# Designing a nanobody against a Microvirga DUF551 protein

This site on the DUF551 domain-containing protein from Microvirga posed a mixed chemical problem. Phenylalanine and valine side chains lay among aspartates and other polar groups, so a binder had to cover a greasy surface without stranding the neighboring charges away from water or a partner.

Target sequence: MTTGRWLDVSAAPRDGSPVLLWIQDDDSPPDFPVTVGFWETDEIFGVSFWRVFSAHGSSTDFDQHVRGWMPLPQVPDA

Starting nanobody: DVQLQESGGGLVQAGGSLRLSCAASGSISKFFVMGWWRQAPGKEREFVARIDRDGTTVLADSVKGRFTISIDSAENTLALQMNRLKPEDTAVYYCFAFRDQAYWGQGTQVTVSS

The two are predicted to dock like this:
């Protein structure tokens, strides 16, 4: 890459594909400031949000605190 | 775990008013949406009103102009102001909130007499 690593969150996939997310919440810091997450939609209540992995399962509390994203690395060739 | 507790139900004459409240055990700022559904005897649960995190409200057509939904951040409560009540409004009213999943209250009975 010839530019910065973190891509603008507005361009992040919202199709449910997992990506790396950079999270920053100074008031309630995440367990992992960089972690895997995905865009989730609940059809019954019509809401969409980022779900991220944490030390205790998953969290939706950082939806407003995603600062950037990256594609996941490819699995190496055998 | 999120706990929701309704209050403010009761018996009221047609044309009267009631104000329902729903207290949440967690910070209300973490919910994507909160609202109210109701269930009359022998009927399926039906949508009444919702308020999104950004303050956008949606009300069912049957209650528009009569009901108002609001959040009191200082009290960490959701409210439903019900005016000009009709016998058709008789139901158990359930608070709901969505954070990481949907959470429901136990329900509060509203009875509107003729």
């Amino acid at each position: 890459m010839t530019t910065g690593r973190w891509l603008d969150v507005s361009a992040a996939p919202r199709d449910g594909s997992p990506v790396l997310l950079w999270i920053q919440d100074d008031d309630s810091p995440p367990d992992f400031p960089v972690t895997v997450g995905f865009w989730e939609t609940d059809e019954i209540f019509g809401v969409s949000f980022w779900r991220v992995f944490s030390a205790h399962g998953s969290s939706t509390d950082f939806d407003q605190h995603v600062r950037g994203w990256m594609p996941l690395p490819q699995v190496p060739d055998a | 775990d999120v706990q929701l507790q309704e209050s403010g139900g009761g018996l009221v004459q047609a044309g009267g008013s009631l104000r329902l409240s729903c207290a949440a055990s967690g910070s209300i700022s973490k919910f994507f949406v909160m609202g109210w559904w109701r269930q009359a005897p022998g009927k399926e649960r039906e949508f009444v009103a919702r308020i999104d995190r950004d303050g956008t409200t949606v009300l069912a057509d049957s209650v528009k102009g009569r009901f108002t939904i609001s959040i009191d951040s200082a009290e960490n409560t959701l409210a439903l102001q019900m005016n000009r009540l009709k016998p058709e409004d008789t139901a158990v009213y359930y608070c709901f909130a969505f954070r990481d999943q949907a959470y429901w209250g136990q329900g509060t009975q509203v009875t509107v007499s003729s």

All structures and outcomes here came from computation, and no affinity was measured. Residues are numbered sequentially along each chain, not by an antibody scheme, and belong to the nanobody unless assigned to the target. Each step modified the template, meaning the best design up to that point.

1. Ile28Val in CDR1, Thr56Ile in CDR2 and Gln101Gly in CDR3 replaced residues that had no lasting contact with the target. Computed binding went down sharply, and the variant could not be placed reliably. Contacts did not explain this, though altered loop shape or flexibility might.

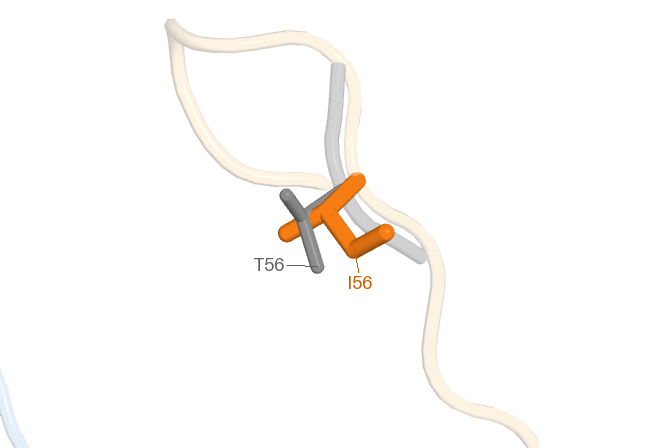
Thr56Ile is shown on the template's pose with no target residue near enough to draw, in the close-up colors of gray for old side chains, orange for new ones and blue for the target. Dashes in these pictures mark polar contacts in a single prediction; the discussion ignores those that don't recur across predictions.

2. Val33Leu, Arg50Asp and Asp100Val spanned all three CDRs. Val33 had rested against target Val47, Arg50 had hydrogen-bonded to the backbone of target Phe45, and the Asp100 backbone had bonded to target Arg51. The set was expected to hurt badly, and no dependable binding mode emerged. Reversing the charge at position 50 beside an acidic surface was one plausible cause, and crowding at position 33 another.

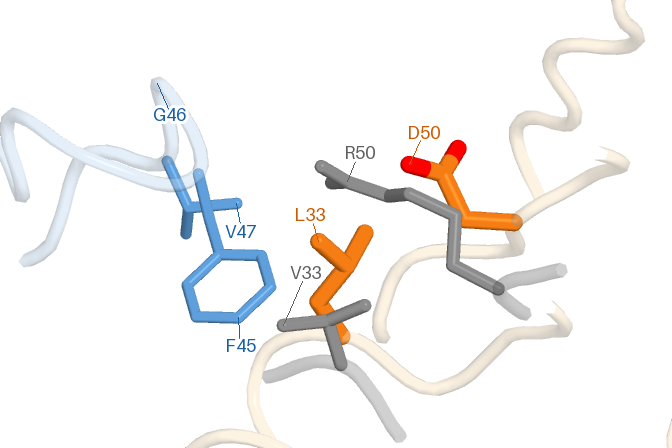
Val33Leu and Arg50Asp appear with target Phe45, Gly46 and Val47.

3. Phe32Tyr in CDR1 accompanied Arg50Thr and Arg53Pro in CDR2. Phe32 had covered target Val47, Phe49, Thr60 and Asp63, Arg50 had bonded to the target Phe45 backbone, and Arg53 had formed a salt bridge with target Asp63 while touching target Gln64. The variant was predicted to bind far more weakly, with no clear orientation. Losing both arginines may have removed polar anchors, but no substitution was isolated.

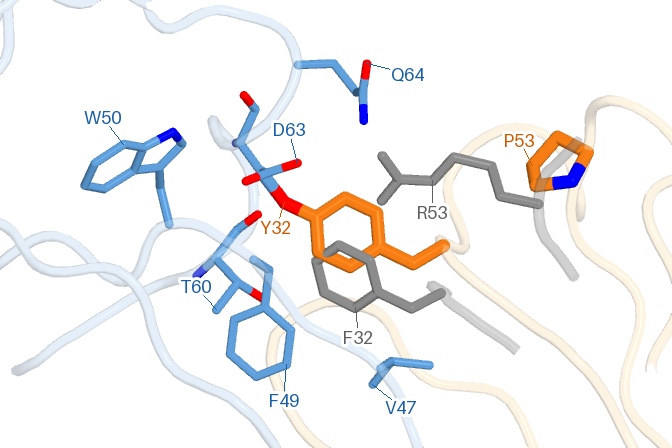
Phe32Tyr and Arg53Pro are drawn with target Val47, Phe49, Trp50, Thr60, Asp63 and Gln64.

4. Phe32His alone changed the ring that lay across target Val47, Phe49, Thr60 and Asp63. It was computed to be strongly unfavorable and gave no trustworthy complex. The more polar imidazole was probably a poor partner for the target's valine and phenylalanine.

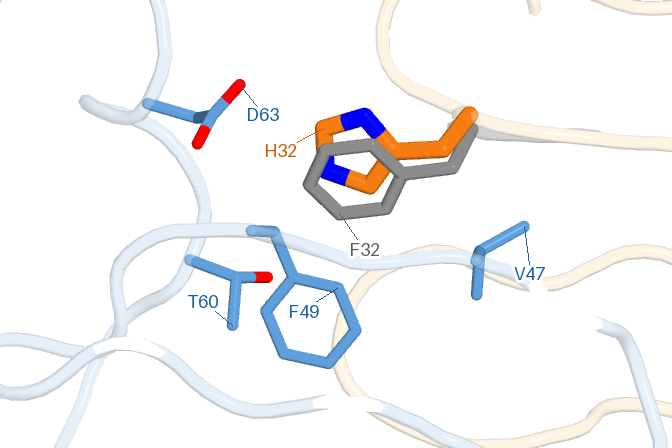
Phe32His is overlaid on the template's pose beside target Val47, Phe49, Thr60 and Asp63.

5. Phe32Leu altered the same CDR1 contact, together with Phe98Tyr and Ala102Pro in CDR3. Phe98 had sat against target Asp42, Phe45, Val47 and Phe49, and Ala102 against target Phe45. Computed binding went up, and this variant became the template. Tyr98 kept the ring contacts and added a hydrogen bond to target Asp42, Pro102 stayed on target Phe45, and Leu32 lost only target Val47. Elsewhere, framework Trp37 reached target Phe45, Arg53 bonded to the target Ser48 backbone, and Arg50 traded its hydrogen bond for contact with target Gly46. Giving the aspartate a polar partner plausibly helped, although the three substitutions shared the credit.

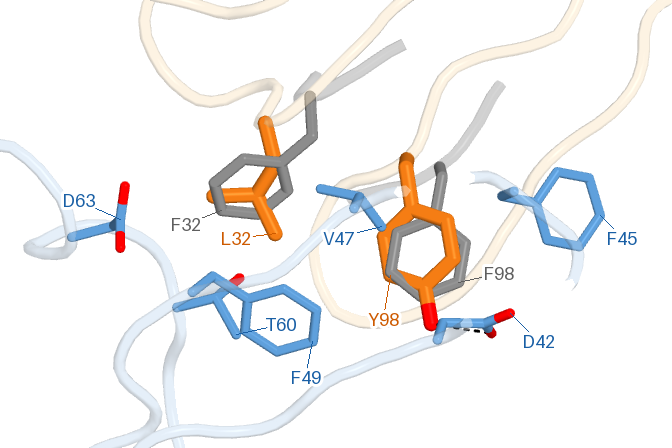
Phe98Tyr and Phe32Leu are shown with target Asp42, Phe45, Val47, Phe49, Thr60 and Asp63.

6. Val33Tyr, Tyr98Phe and Arg99Thr came next. Val33 had touched target Val47, and Tyr98 had bonded to target Asp42. Arg99 in CDR3 had made a salt bridge with target Asp61 and a backbone hydrogen bond to target Thr60. The combination was predicted to diminish binding greatly, leaving the docking uncertain. Extra bulk at position 33, the missing hydroxyl and the lost charge could each have contributed.

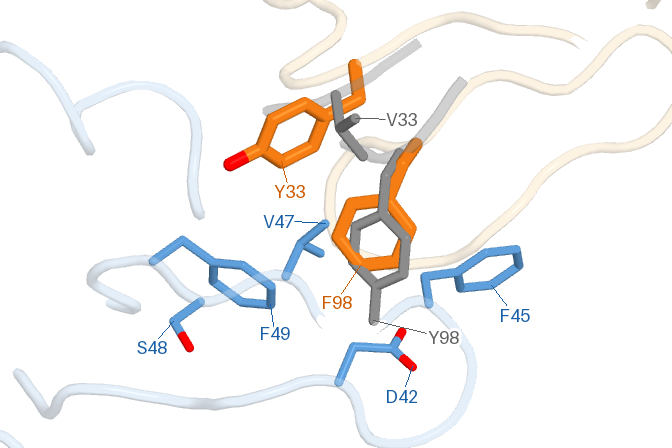
Tyr98Phe and Val33Tyr appear with target Asp42, Phe45, Val47, Ser48 and Phe49.

7. Leu32Tyr, Val58Thr and Tyr98Phe changed the leucine lying on target Phe49, Thr60 and Asp63, a CDR2 valine with no regular contact, and the partner of target Asp42. Computed binding went down steeply. Tyr32 reached target Val47 and bonded to the target Thr60 backbone, Thr58 stayed uninvolved, and Phe98 kept its packing without the hydrogen bond. Trp37, Arg50 and Arg53 reversed their shifts from step 5. The added contacts at position 32 apparently did not make up for the losses.

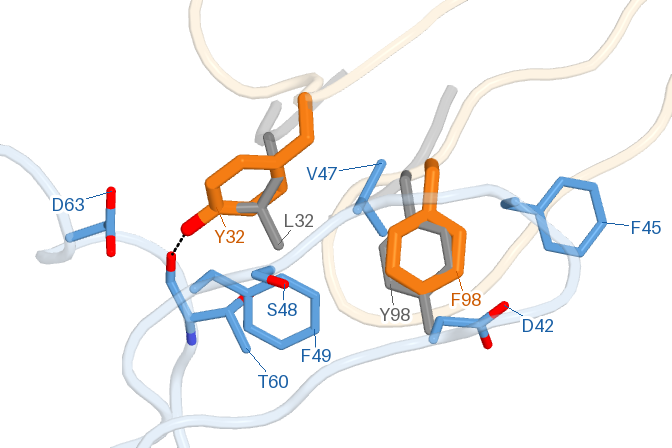
Leu32Tyr and Tyr98Phe are drawn with target Asp42, Phe45, Val47, Ser48, Phe49, Thr60 and Asp63.

8. Tyr98Asp replaced the ring seated among target Asp42, Phe45, Val47 and Phe49. It was expected to hurt severely, and no convincing complex formed in the model. Aspartate probably left the hydrophobic patch uncovered while bringing a like charge toward target Asp42.

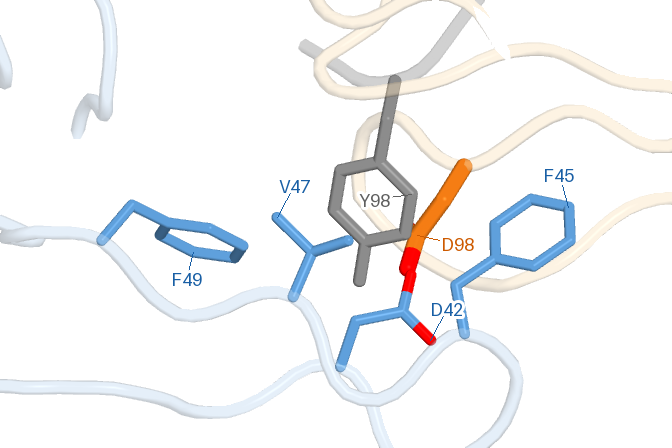
Tyr98Asp is shown with target Asp42, Phe45, Val47 and Phe49.

9. Lys30Glu reversed the charge of a CDR1 residue that lay against target Asp61. The nanobody was predicted to bind much more weakly and had no well-defined position. Repulsion from target Asp61 and nearby target Asp25 was the likely reason.

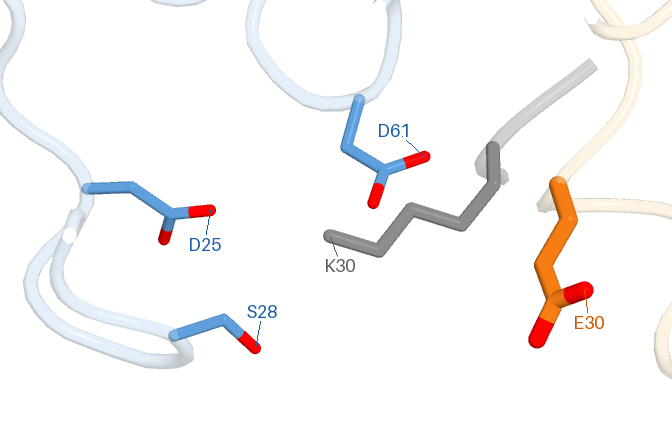
Lys30Glu appears beside target Asp25, Ser28 and Asp61.

10. Asp100Pro changed the CDR3 residue whose backbone bonded to target Arg51. This was computed to be highly unfavorable, with no reliable geometry to inspect. Proline restricts the backbone and lacks an amide hydrogen, so it may have distorted this stretch, though loss of the negative charge could also have mattered.

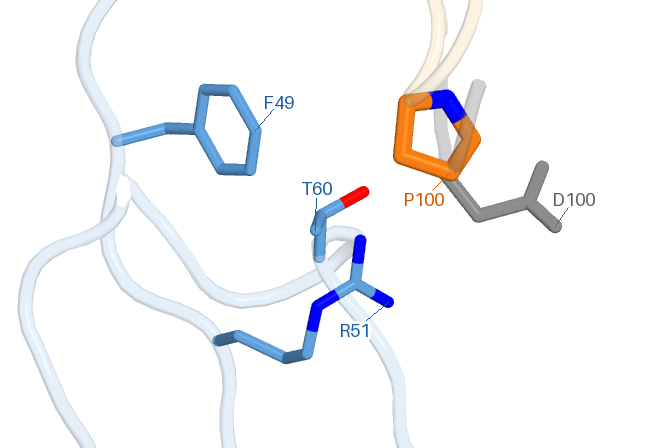
Asp100Pro is drawn with target Phe49, Arg51 and Thr60.

11. Val33Ala shortened the CDR1 side chain that rested on target Val47. It was predicted to boost binding and was carried into the template. Ala33 only grazed that valine and Leu32 lost touch with target Thr60, but Arg50 regained its bond to the target Phe45 backbone. The smaller residue may have given its neighbors room to settle.

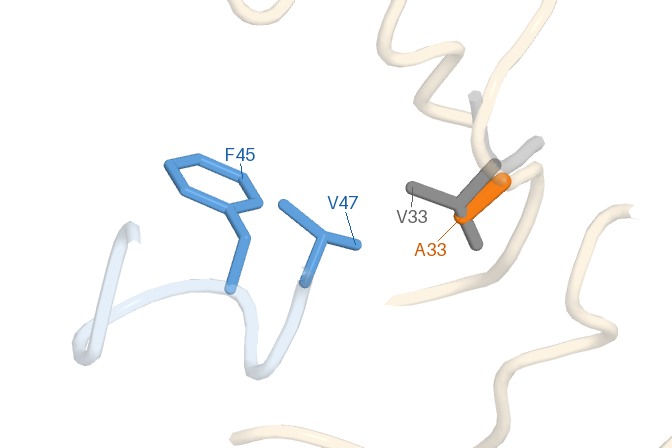
Val33Ala is shown beside target Phe45 and Val47.

12. Thr56Lys added a positive charge at a CDR2 position without a persistent target contact. Computed binding was essentially unchanged, so the template stayed. Lys56 found no partner either, probably because it lay too far away, although Leu32 recovered target Thr60 and Asp54 hydrogen-bonded to target Gln64.

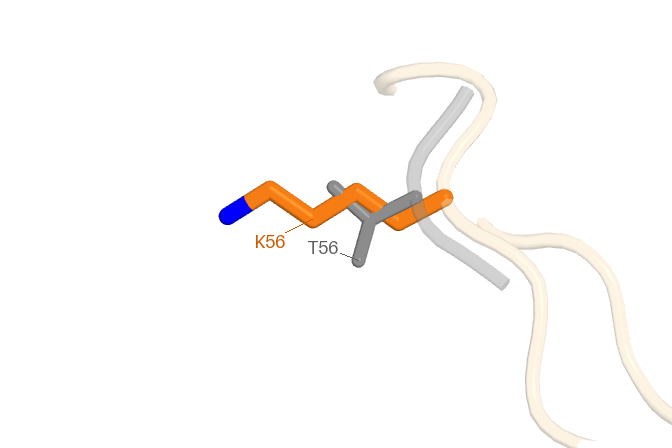
Thr56Lys appears with no target residue close enough to draw.

13. Asp52Asn, Arg53Asn and Thr56Lys all fell in CDR2. Of the old residues, only Arg53 had engaged the target, at its Ser48 backbone, its Gln64 and, through a salt bridge, its Asp63. Computed binding held about level, and the set was not kept. Asn53 hydrogen-bonded to target Asp63 and Gln64, Leu32 again touched target Thr60, and Asn52 and Lys56 remained unengaged. Neutral hydrogen bonds seemed able to stand in for the salt bridge.

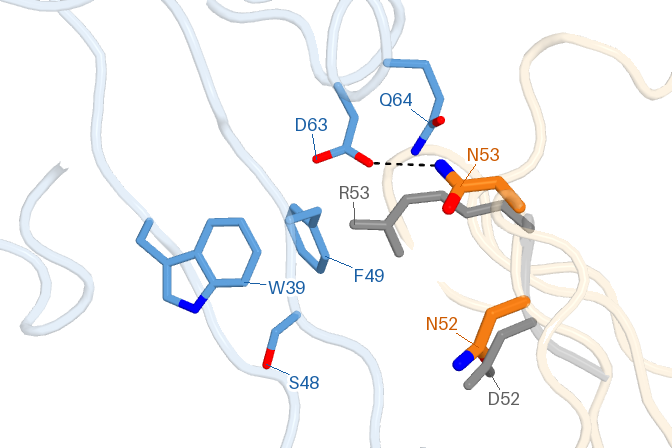
Arg53Asn and Asp52Asn are drawn with target Trp39, Ser48, Phe49, Asp63 and Gln64.

14. Tyr98Phe, now on its own, removed the hydroxyl that bonded to target Asp42. Computed binding went down. The ring still met target Asp42, Phe45, Val47 and Phe49, which pointed to the hydrogen bond as tyrosine's advantage. The larger drops in steps 6 and 7 probably involved the accompanying substitutions too.

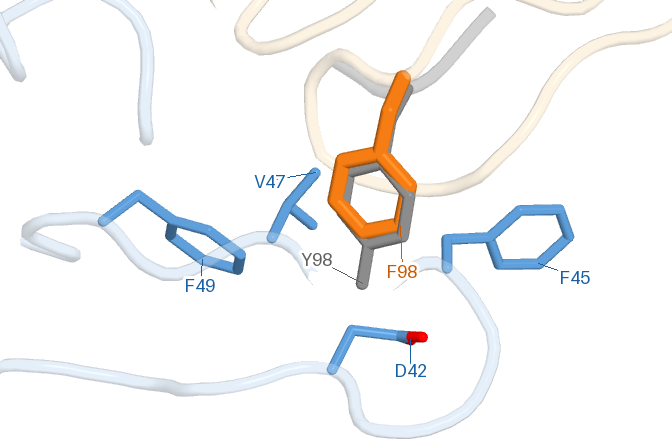
Tyr98Phe is shown among target Asp42, Phe45, Val47 and Phe49.

15. Lys30Asn, Leu32Trp and Asp100Trp replaced the lysine on target Asp61, the leucine on target Phe49 and Asp63, and the backbone partner of target Arg51. Together they were predicted to diminish binding markedly, and no credible arrangement was found. The tryptophans may have been too bulky, or the lysine's charge may have been missed.

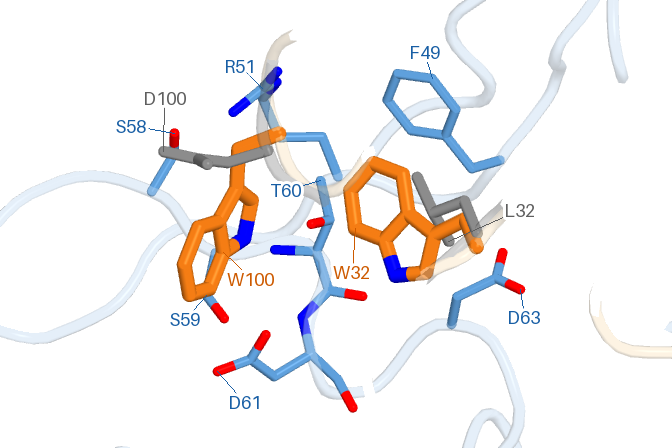
Leu32Trp and Asp100Trp are overlaid on the template's pose with target Phe49, Arg51, Ser58, Ser59, Thr60, Asp61 and Asp63.

16. Leu32Ile was combined with Asp52Asn and Arg53Asn. Leu32 had touched target Phe49 and Asp63, Asp52 had no stable partner, and Arg53 had engaged target Ser48, Asp63 and Gln64. The variant was predicted to bind more tightly and became the template. Ile32 added contact with target Val47, which Asn52 also brushed, while Asn53 bonded to target Asp63 and Gln64, and Lys30 gained a hydrogen bond to target Ser28. Since both asparagines had been part of the neutral step 13, the fit of isoleucine was the likeliest cause, although it was never tested alone.

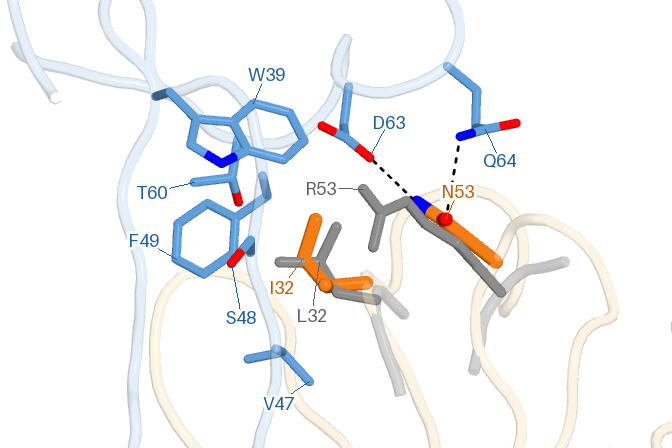
Arg53Asn and Leu32Ile appear with target Trp39, Val47, Ser48, Phe49, Thr60, Asp63 and Gln64.

17. Lys30Ser replaced a lysine that by now formed a salt bridge with target Asp25, bonded to target Ser28 and lay against target Asp61. The substitution was computed to be unfavorable. Ser30 kept only a faint contact with target Asp61, presumably lacking the reach and charge to serve this acidic corner.

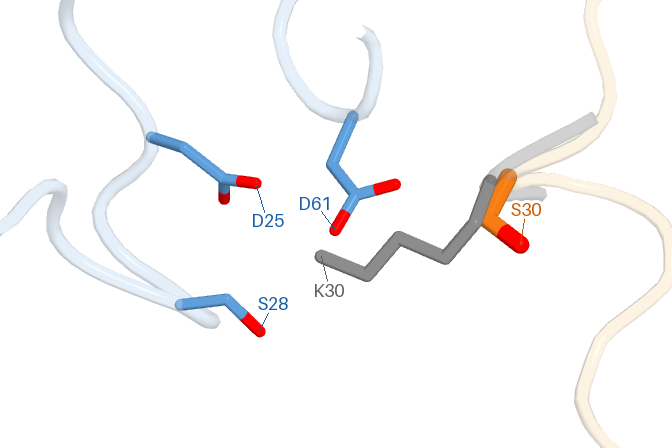
Lys30Ser is drawn with target Asp25, Ser28 and Asp61.

18. Arg50Ile, Tyr98Phe and Asp100Asn changed residues that had bonded, respectively, to the backbone of target Phe45 and Gly46, to target Asp42 and to target Arg51. They were expected to hurt greatly, and the complex could not be modelled with confidence. The drop exceeded that of Tyr98Phe alone on the earlier template, suggesting a further cost, perhaps from losing the arginine's hydrogen bonds.

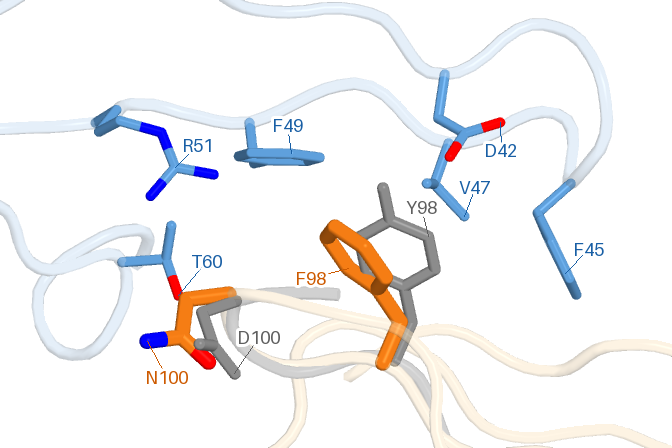
Tyr98Phe and Asp100Asn are overlaid on the template's pose with target Asp42, Phe45, Val47, Phe49, Arg51 and Thr60.

19. Lys30Arg, Ile32Leu and Asn53Arg altered the lysine at target Asp25, Ser28 and Asp61, the isoleucine on target Val47, Phe49 and Asp63, and the asparagine bonded to target Asp63 and Gln64. Computed binding went down substantially. Arg30 lacked the salt bridge to target Asp25, Leu32 lost target Val47, and Arg53 merely leaned on target Gln64. Because Leu32 and Arg53 had served in earlier templates, arginine may have fitted poorly at position 30, but the effects were not separated.

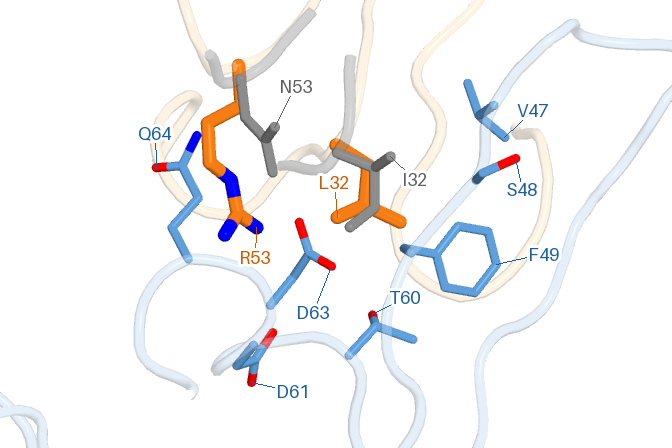
Ile32Leu and Asn53Arg are shown with target Val47, Ser48, Phe49, Thr60, Asp61, Asp63 and Gln64.

The best design overall came from step 16 and was predicted to bind far more tightly than the start, with a confidently modelled interface. It carried Phe32Ile, Val33Ala, Asp52Asn, Arg53Asn, Phe98Tyr and Ala102Pro.

Final nanobody: DVQLQESGGGLVQAGGSLRLSCAASGSISKFIAMGWWRQAPGKEREFVARINNDGTTVLADSVKGRFTISIDSAENTLALQMNRLKPEDTAVYYCFAYRDQPYWGQGTQVTVSS

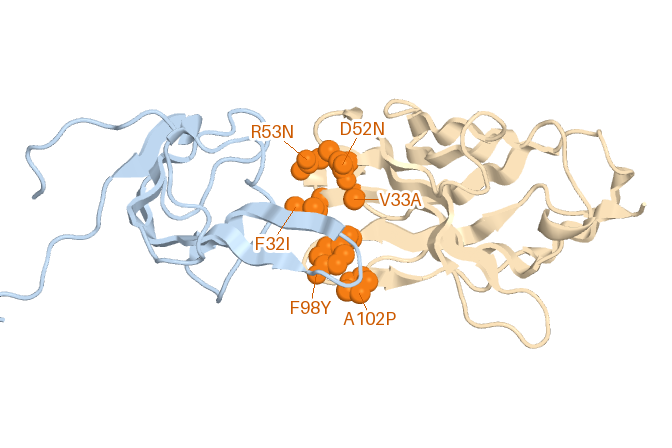
The final complex is shown with the target in pale blue, the nanobody in pale orange and the side chains that differ from the start as orange spheres.

The predictions favored a snug hydrophobic cover over target Phe45, Val47 and Phe49. Tyrosine suited position 98, with its ring on that patch and its hydroxyl at target Asp42, while Trp37, Phe96, Pro102 and Trp104 gathered around target Phe45. The best combination in CDR1 was a branched aliphatic isoleucine at 32 beside a small alanine at 33.

Around that center, the predictions favored positive charges and hydrogen-bond donors: Lys30 for target Asp25 and Ser28, Arg50 for the backbone of target Phe45 and Gly46, and Arg99 for target Asp61. Position 53 met target Asp63 and Gln64 with asparagine or, in earlier templates, arginine. The backbone at 99 and 100 held target Thr60 and Arg51.

The clearest things to avoid, each computed to be unfavorable on its own, were glutamate or serine at 30, histidine at 32, aspartate or phenylalanine at 98, and proline at 100. Tyrosine or tryptophan at 32, larger residues at 33 and replacements of Arg50 or Arg99 also fared poorly in the predictions, but were tried only alongside other substitutions.